Target, an XRE family transcriptional regulator from the Terrabacteria group: MNKQEFQEKYGMELKIARVRKKLTQEQLAEKIDSSSVYIGYVERGLQCPTIYQFLKIANALNINIKDFFKDFLD
Starting binder, an antibody Fv with heavy chain (HC) and light chain (LC): VH: EVQLVQSGAEVKKPGESLKISCKGSGYTFTYDEVGWVRQMPGKGLEWMGVINPSNSDTRYSPSFQGQVTISADKSISTAYLQWSSLKASDTAMYYCAREGVGEDDGVYITGMDVWGKGTTVTVSS VL: QSVLTQPPSASGTPGQRVTISCSGSSSNSITGGVYWYQQLPGTAPKLFIYRNNERASGVPDRFSGSKSGTSASLAISGLRSEDEADYYCAALDSSLDAIVFGTGTKVTVL

This is the structural model for those sequences.
């Protein structure tokens, strides 16, 4: 999986997780002290969050990190 | 039932303004984006742009930037497509579509999963 | 580039397999996955395939999608008369941050 494929898959899984928690992009951005523009870029696969940024998102969405990444490795 | 209901057909003259609407129901309007798609007579689909109704953040195709205005009123679950001065070349079918995450029996579906029936706009003298 | 190129037409007889290609000019042309829409005459488009190869609700399993590099494909196996329609691919162009539709393919059942 190259970087672009990773970002596309990551962004899509994040979008699903956010909608499952019944949050708008703005509400998620507020919870992690970020912007809805940034959340939008990440969800569309245009940016790759740092580990720190991902951990803030995971805490806000109560993501099980192991389950979230289970299909990212071959 | 998740639906997007569009306003009725419009017949206009060049230079007139127009605002057409797209009302969402059966889902939480602010969780997903609403996109607009043009189809000129006998032609293909053209993505015009999209709005996030929760904060009115908009993105436009370069071909439509400055040509139309996309807006929304989240209090009535309605998105709008608007021209300040119509041209004959604006004659087309205009669709709205939900761009986001739909759910069907525990399966999450992405993309433009719900479409309006379209609004025909005819601009002629 | 802001265009996804599709063949203008494709045809087959009932029961045959038809494939429709969708080509971007660069990796920027197909970001966020490839989507396929069916448009029956006089109707709004309908989502058939999302995220390259996932079928939307109610779409028969004879429809399948695939993606490789900057190209994607929609396959219709066991072609039926009701499949006669226009088909559009779509993807995010990452350099434009805008969705781009393909040029469209008219499928004819002979």

The site is mostly helical. Acidic Glu5, Glu8 and Glu13 and basic Lys9, Lys15, Arg20 and Arg44 surround a nonpolar strip of Met12, Ile16 and Val19, with Leu46 at one edge. In the starting model, the HC covers the strip, Lys22 to Gln25 and Arg44, while the LC sits near Glu8, Met12, Arg44 and Leu46. Binder residues are numbered sequentially along each chain.

Everything here is computed: a structure prediction model's interface score, not a laboratory assay, decides how each replacement is judged.

## Round 1: HC 54 and 108, LC 51

The replacements are HC p.Ser54Lys, HC p.Tyr108Trp and LC p.Arg51Met. Binding of this binder to the target, given all three, is predicted to drop, and the starting design remains the running best. There, HC Ser54 (CDR-H2) touches target Thr24, HC Tyr108 (CDR-H3) packs against Ile16 and Arg20 and hydrogen-bonds to Arg20, and LC Arg51 (CDR-L2) lies against Met12. The variant has no reliably modelled interface, so the loss can't be traced to any one of them.

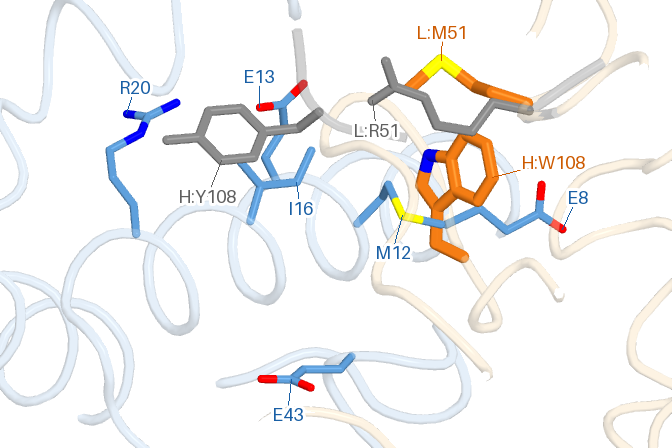
HC p.Tyr108Trp and LC p.Arg51Met laid onto the earlier design's pose, with the old side chains gray, the new ones orange and target residues, including Met12, Ile16 and Arg20, blue. Dashes in these pictures mark polar contacts in a single prediction; a bond that most other predictions lack is treated as absent in the text.

## Round 2: HC 108 and 110, LC 97

This round combines HC p.Tyr108Gln, HC p.Thr110Glu and LC p.Asp97Trp. When they are applied, contact with the target should weaken, so the running best is unchanged. In it, HC Tyr108 contacts Ile16 and Arg20, HC Thr110 (CDR-H3) packs on Met12, and LC Asp97 (CDR-L3) forms a salt bridge with Arg44 and touches Leu46. Tryptophan can't supply aspartate's negative charge opposite Arg44, which may contribute, but the variant's own contacts are not modelled with confidence.

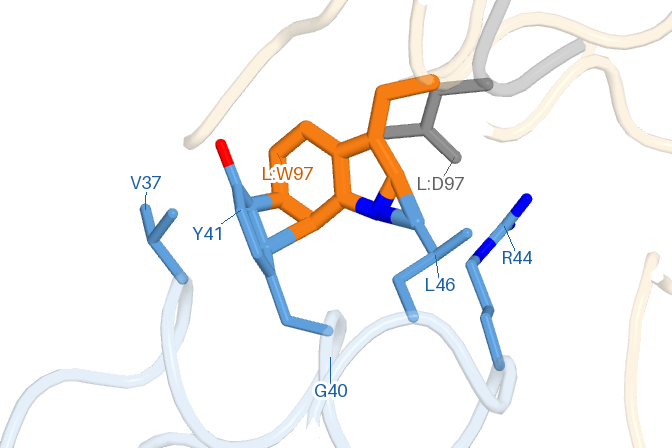
LC p.Asp97Trp near target residues Val37, Gly40, Tyr41, Arg44 and Leu46.

## Round 3: HC 31 and 108, LC 31

HC p.Tyr31Gln, HC p.Tyr108Asp and LC p.Thr31Arg are tried together. The predicted outcome is a loss of binding to the target, and the running best stays. Its HC Tyr31 (CDR-H1) packs on Lys22, Leu23 and Thr24, and its side chain hydrogen-bonds to the backbone of Lys22. HC Tyr108 again meets Ile16 and Arg20, and LC Thr31 (CDR-L1) rests on Glu8. With no dependable placement for the new side chains, the three effects remain entangled.

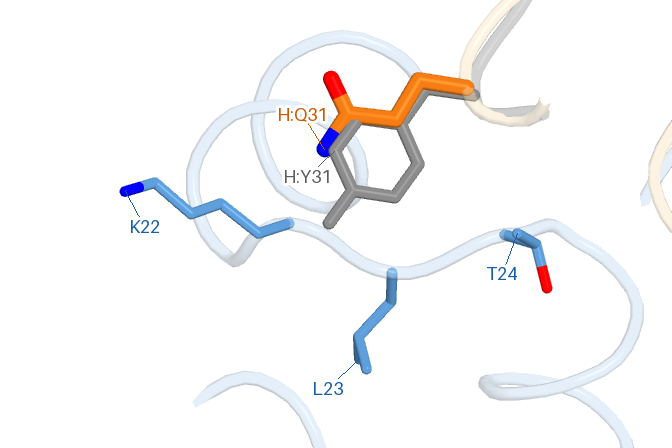
HC p.Tyr31Gln laid onto the earlier design's pose, beside target residues Lys22, Leu23 and Thr24.

## Round 4: LC 33

The single replacement is LC p.Gly33Phe. Applied to the running best, it strongly favors predicted binding and is carried forward. Glycine at this CDR-L1 position makes only marginal contact with Glu8. Phenylalanine packs on Glu5, Glu8 and Lys9, while the residue's backbone hydrogen-bonds to Glu8. The likely reason is size: a broad aromatic ring covers surface that glycine leaves open. Elsewhere, HC Tyr31 gains packing on Val19 and HC Glu33 a salt bridge with Arg44, while LC Leu92 loses its contacts with Arg44 and Leu46.

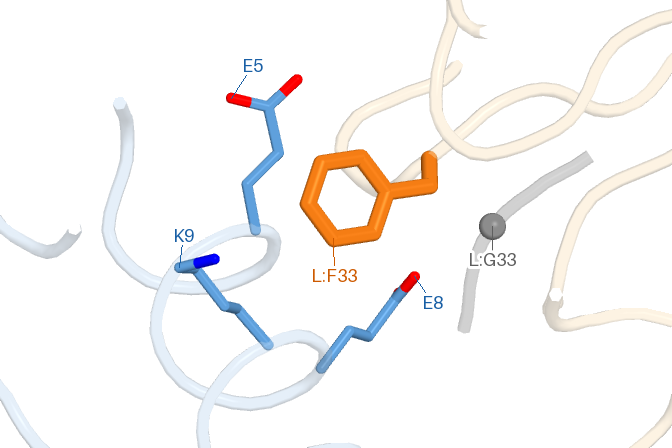
LC p.Gly33Phe with target residues Glu5, Glu8 and Lys9.

## Round 5: HC 54 and 101, LC 51

Here HC p.Ser54Arg, HC p.Val101Met and LC p.Arg51Met go in together. Binding of this binder to the target, given the trio, is predicted to drop sharply; the running best stands. In that design, HC Ser54 packs on Thr24, HC Val101 (CDR-H3) on Lys15 and Ile16, and LC Arg51 on Met12. The variant's interface is too uncertain to show which change matters.

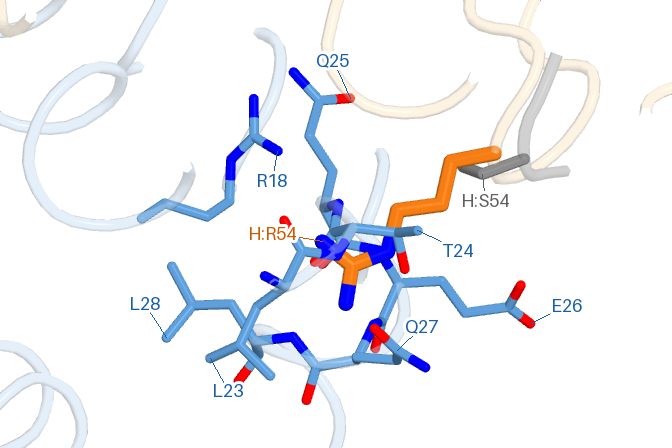
HC p.Ser54Arg laid onto the earlier design's pose, near target residues including Leu23, Thr24 and Gln25.

## Round 6: HC 57 and LC 32

The pair is HC p.Asp57Leu and LC p.Gly32Gln. When both are applied, contact with the target should weaken by a large margin, and the running best is kept. Both original residues sit at the margins: HC Asp57 (CDR-H2) is close to Val37, and LC Gly32 (CDR-L1) to Gln4, Glu5 and Glu8. Glutamine is much bulkier than glycine, so crowding beside the helix is possible, but no confident model of the variant confirms it.

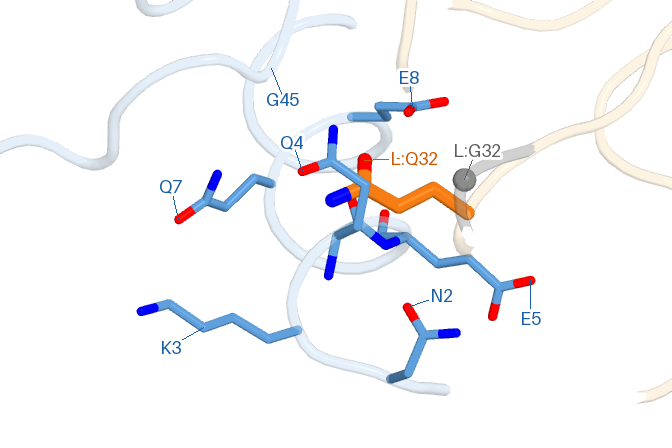
LC p.Gly32Gln laid onto the earlier design's pose, near target residues including Gln4, Glu5 and Glu8.

## Round 7: HC 108

HC p.Tyr108Leu is tested alone. The predicted outcome is no real change in binding to the target, so the running best keeps its tyrosine. Leucine retains the packing on Ile16 but loses tyrosine's packing and hydrogen bond with Arg20. HC Glu103 gains a salt bridge with that same arginine, which may offset the loss. The backbone hydrogen bond from HC Tyr31 to Arg18 also disappears.

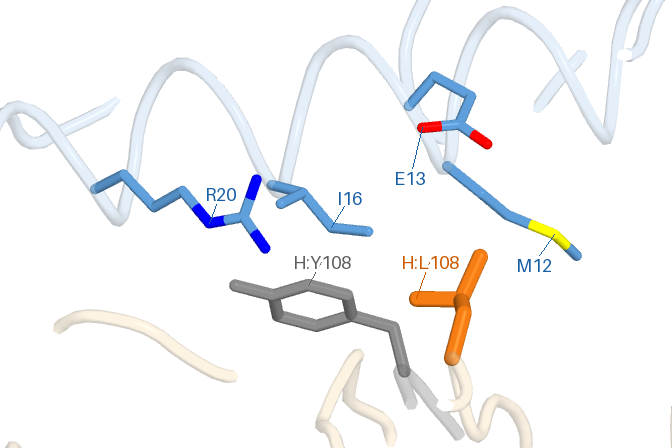
HC p.Tyr108Leu with target residues Met12, Glu13, Ile16 and Arg20.

## Round 8: HC 54 and 55, LC 31

The replacements are HC p.Ser54Thr, HC p.Asn55Asp and LC p.Thr31Lys. Applied to the running best, they disfavor predicted binding and are not kept. All three positions hold their contacts: HC 54 with Thr24, HC 55 (CDR-H2) with Ser36, and LC 31 with Gln4 and, through its backbone, Asn2. Arg44 exchanges its salt bridge with LC Asp97 for one with HC Asp57, and LC Leu92 gains packing on Leu46. These contacts don't explain the loss.

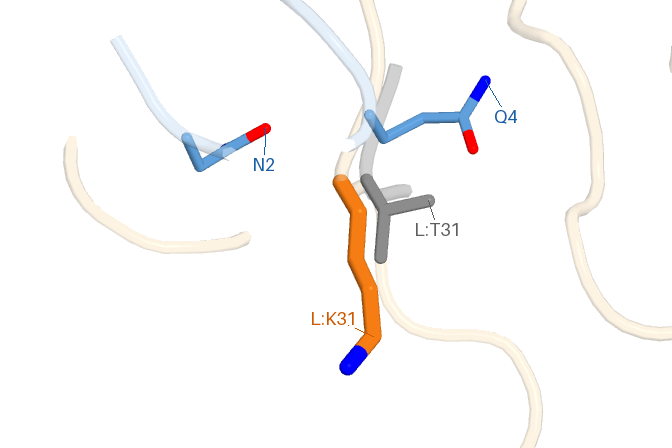
LC p.Thr31Lys with target residues Asn2 and Gln4.

## Round 9: HC 102 and 108, LC 93

HC p.Gly102Arg, HC p.Tyr108Leu and LC p.Asp93Glu are combined. Binding of this binder to the target, given these replacements, is predicted to rise, and all three are carried forward. HC Arg102 (CDR-H3) only grazes Ile16, and LC 93 (CDR-L3) has no steady target contact before or after. HC Leu108 packs on Met12 and Ile16, HC Val101 adds Met12, and HC Glu103 pairs with Arg20. HC Tyr31 gives up its contacts with Arg18 and Lys22 for a backbone hydrogen bond to Lys15. Better nonpolar cover of Met12 may help, but the gain can't be assigned to one replacement.

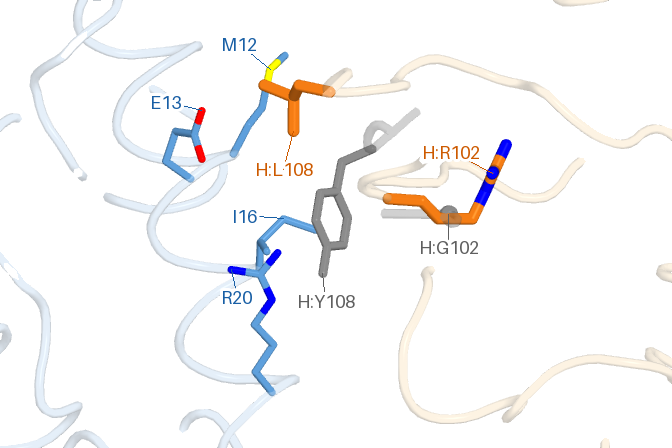
HC p.Tyr108Leu and HC p.Gly102Arg with target residues Met12, Glu13, Ile16 and Arg20.

## Round 10: HC 31, 32 and 108

The set is HC p.Tyr31Gln, HC p.Asp32Glu and HC p.Leu108Phe. When it is applied, contact with the target should weaken greatly, and the running best remains. HC Gln31 moves from Lys15 and Val19 to Lys22 and the backbone of Leu23. HC Glu32 (CDR-H1) keeps aspartate's salt bridge with Lys15. HC Phe108 holds Ile16 and adds Arg20 but leaves Met12, which HC Val101 also loses. The broken salt bridge between HC Glu103 and Arg20 may add to the cost, despite new contacts from HC Glu33 to Arg44, HC Ser54 to Thr24 and HC Asn55 to Ser36.

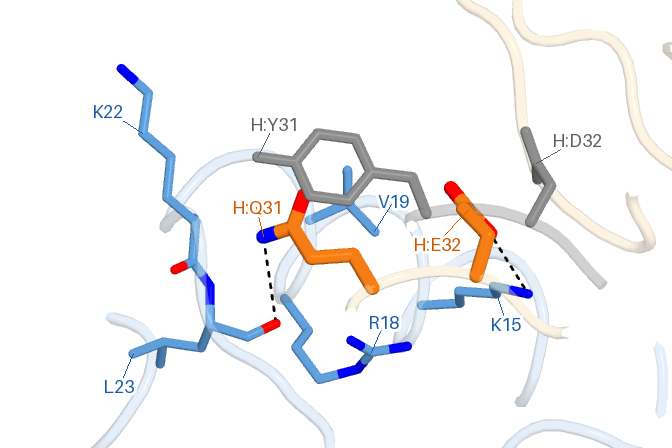
HC p.Tyr31Gln and HC p.Asp32Glu with target residues Lys15, Arg18, Val19, Lys22 and Leu23.

## Round 11: HC 104

The only replacement is HC p.Asp104Ile. The predicted outcome is no real change in binding to the target, and the running best retains aspartate. Neither side chain has a steady target contact at this CDR-H3 position, which probably explains why swapping a charged residue for a nonpolar one matters so little. The one recorded shift is new packing of HC Glu103 on Ile16.

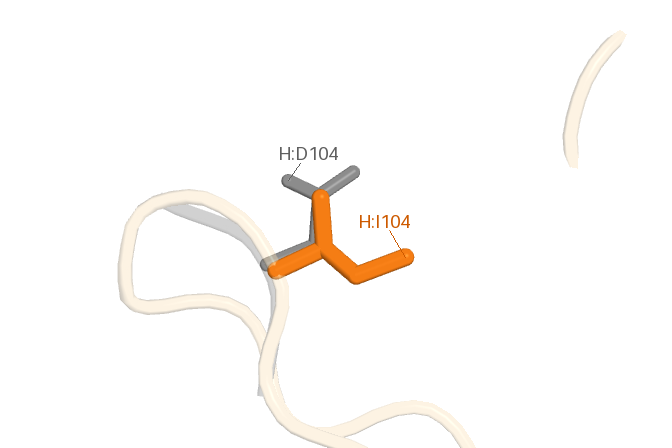
HC p.Asp104Ile, with no target residue close enough to be drawn.

## Round 12: HC 52 and 101

HC p.Asn52Arg and HC p.Val101Ile are introduced as a pair. Applied to the running best, they strongly disfavor predicted binding and are dropped. HC Asn52 (CDR-H2) lies at the fringe of Gln25, whereas HC Val101 packs on Met12, Lys15 and Ile16. Both new side chains are larger, so poor fit is a possible cause, but the uncertain model can't separate them.

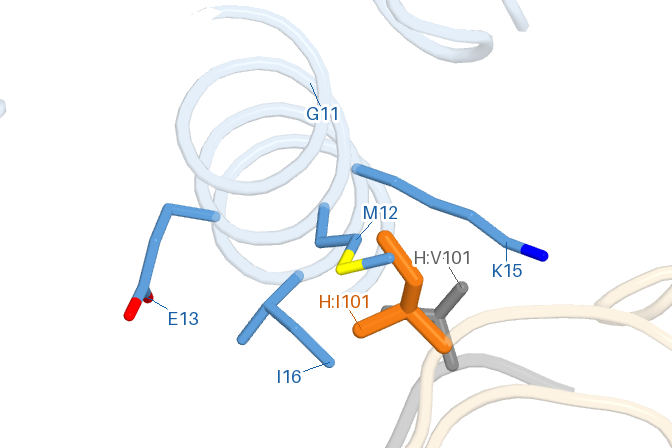
HC p.Val101Ile laid onto the earlier design's pose, near target residues including Met12, Lys15 and Ile16.

## Round 13: HC 59 and LC 54

The replacements are HC p.Arg59Tyr and LC p.Glu54Asn. Binding of this binder to the target, given both, is predicted to rise, and the pair joins the running best. HC Arg59 (CDR-H2) packs on Arg44 despite their like charges; tyrosine packs on both Tyr41 and Arg44. Relief of that repulsion is a plausible reason, though LC 54 (CDR-L2), which has no steady contact either way, changes too. HC Glu33 gains a salt bridge with Arg44 as LC Asp97 loses its own, HC Asn55 hydrogen-bonds to Gln25, and LC Leu92 packs on Leu46.

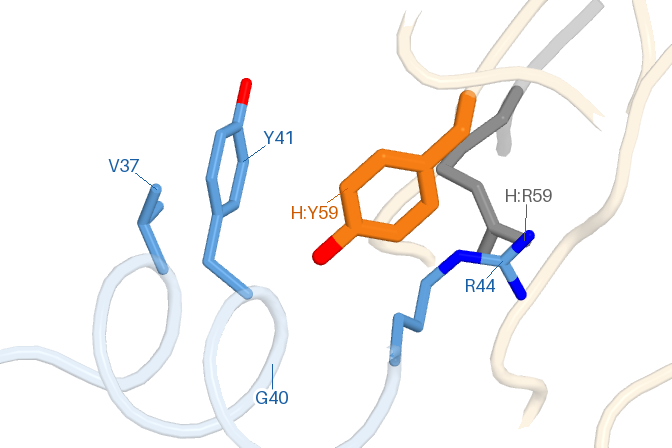
HC p.Arg59Tyr with target residues Val37, Gly40, Tyr41 and Arg44.

## Round 14: HC 59 and 103, LC 33

This round joins HC p.Tyr59Arg, HC p.Glu103Lys and LC p.Phe33Leu. When they are applied, predicted contact with the target should persist essentially unchanged, so the running best stays. HC Arg59 loses Tyr41 and again faces like-charged Arg44. HC Lys103 trades the salt bridge with Arg20 for one with Glu13, a reasonable compensation in charge. LC Leu33 still packs on Glu5 and Glu8, exchanging Lys9 for Met12. LC Asp97 regains Arg44, while HC Glu33 loses it and HC Asn52 and Asn55 lose Gln25. The level result may hide opposing effects.

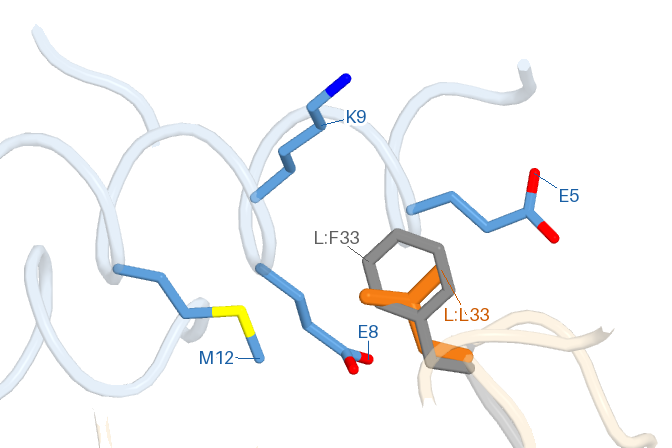
LC p.Phe33Leu with target residues Glu5, Glu8, Lys9 and Met12.

## Round 15: HC 31 and LC 33

HC p.Tyr31His and LC p.Phe33Ile are paired. The predicted outcome is a large loss of binding to the target, leaving the running best in place. Its HC Tyr31 packs on Val19 and makes a backbone hydrogen bond to Lys15; its LC Phe33 covers Glu5, Glu8 and Lys9. The variant's interface is not resolved with confidence, so neither replacement can be singled out.

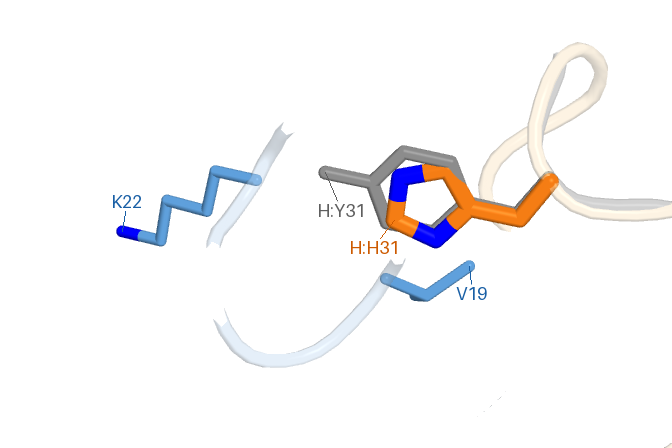
HC p.Tyr31His laid onto the earlier design's pose, beside target residues Val19 and Lys22.

## Round 16: HC 32

HC p.Asp32Gly stands alone. Applied to the running best, it disfavors predicted binding, and aspartate is retained. The aspartate forms a salt bridge with Lys15; glycine has no charge to offer and keeps only a glancing contact, the likeliest reason for the loss. HC Tyr31 shifts toward Lys22 and Leu23, losing its backbone hydrogen bond to Lys15, and HC Asn55 lets go of Gln25.

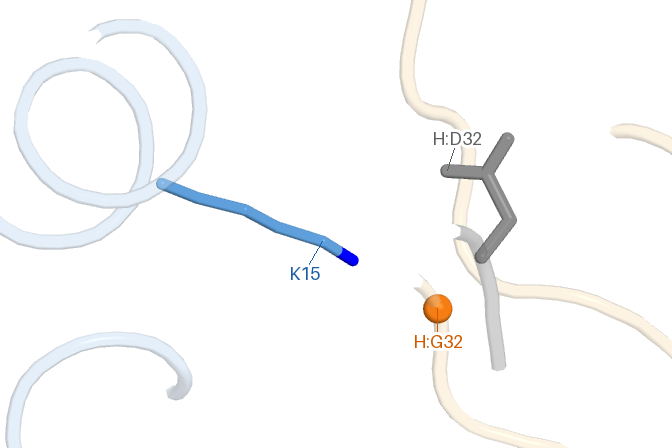
HC p.Asp32Gly beside target residue Lys15.

## Round 17: HC 110, LC 31 and 33

The trio is HC p.Thr110Phe, LC p.Thr31Ser and LC p.Phe33Arg. Binding of this binder to the target, given all three, is predicted to drop steeply, and the running best holds. There, HC Thr110 packs on Met12, LC Thr31 touches Gln4 and hydrogen-bonds through its backbone to Asn2, and LC Phe33 packs on Glu5, Glu8 and Lys9. Arginine could in principle pair with the glutamates, but no confident model shows it doing so, and the separate effects are unknown.

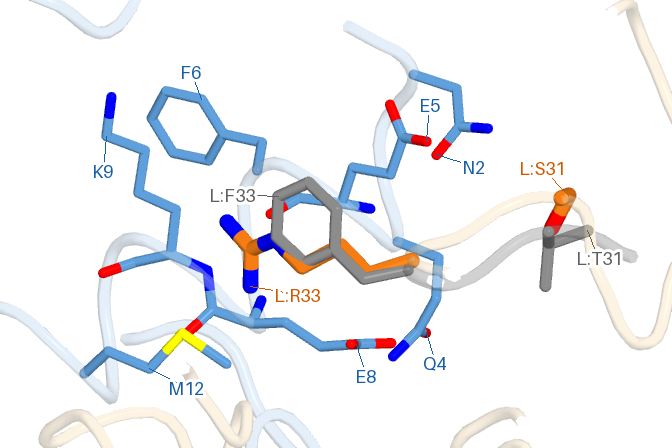
LC p.Phe33Arg and LC p.Thr31Ser laid onto the earlier design's pose, near target residues including Gln4, Glu5, Glu8 and Lys9.

## Round 18: HC 55

HC p.Asn55Tyr is the sole replacement. When it is applied, contact with the target should weaken, and asparagine stays in the running best. Yet tyrosine keeps the hydrogen bond to Gln25, packs on Gln25 and Ser36, and hydrogen-bonds to the backbone of Ser36. HC Tyr31 also gains Lys22, and HC Glu33 packs on Arg44. The listed contacts therefore don't account for the predicted loss; more contact is not always better.

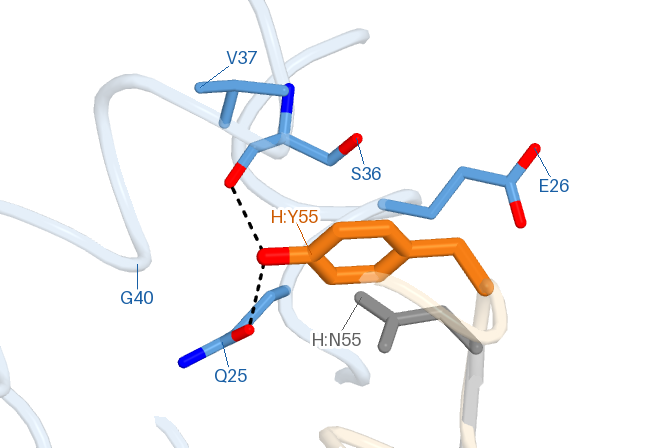
HC p.Asn55Tyr with target residues Gln25, Glu26, Ser36, Val37 and Gly40.

## The final design

The overall best is the design reached in round 13, predicted to bind far better than the start. It carries HC p.Arg59Tyr, p.Gly102Arg and p.Tyr108Leu, and LC p.Gly33Phe, p.Glu54Asn and p.Asp93Glu.

Final binder, HC and LC: VH: EVQLVQSGAEVKKPGESLKISCKGSGYTFTYDEVGWVRQMPGKGLEWMGVINPSNSDTYYSPSFQGQVTISADKSISTAYLQWSSLKASDTAMYYCAREGVREDDGVLITGMDVWGKGTTVTVSS VL: QSVLTQPPSASGTPGQRVTISCSGSSSNSITGFVYWYQQLPGTAPKLFIYRNNNRASGVPDRFSGSKSGTSASLAISGLRSEDEADYYCAALESSLDAIVFGTGTKVTVL

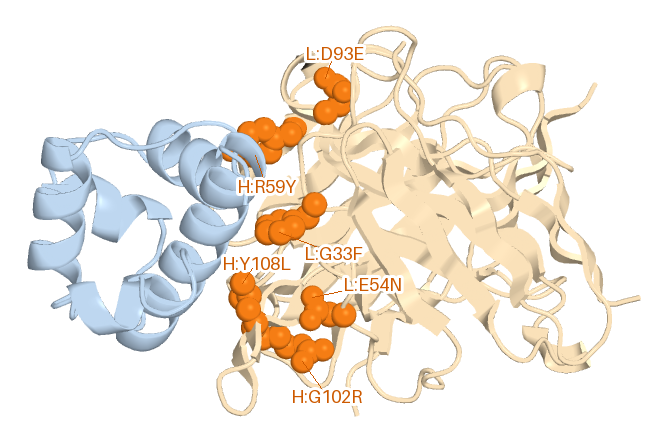
The whole final complex, with the target pale blue, the binder pale orange and the side chains that differ from the start shown as orange spheres.

## What this target wants from a binder

The predictions most clearly favor a large nonpolar side chain at LC 33, against Glu5, Glu8 and Lys9. Phenylalanine gains strongly on its own; leucine appears in a level combination, while isoleucine and arginine appear only in poor ones. They also favor an acid at HC 32 facing Lys15: glycine alone loses, and glutamate keeps the salt bridge but is tested only within a losing set.

Along Met12 and Ile16, the final model uses HC Val101, Leu108 and Thr110. At HC 108, leucine and tyrosine are interchangeable when tested alone, so the hydrogen bond to Arg20 is not essential. Keeping valine at HC 101 is prudent, since methionine and isoleucine occur only in strongly losing sets, though neither is isolated.

Near Arg44, tyrosine at HC 59 is a reasonable choice and acids at HC 33 and 99 supply matching charge; arginine at 59 is not ruled out. HC Glu103 can pair with Arg20, though lysine there can turn to Glu13 instead. Small, polar asparagine suits HC 55, where tyrosine alone loses. HC 104 looks tolerant.

The things to avoid are losing the charge opposite Lys15 and adding bulk merely to collect contacts. More tentatively, HC Tyr31, LC Gly32 and LC Arg51 are best left alone, because their replacements appear only in losing combinations.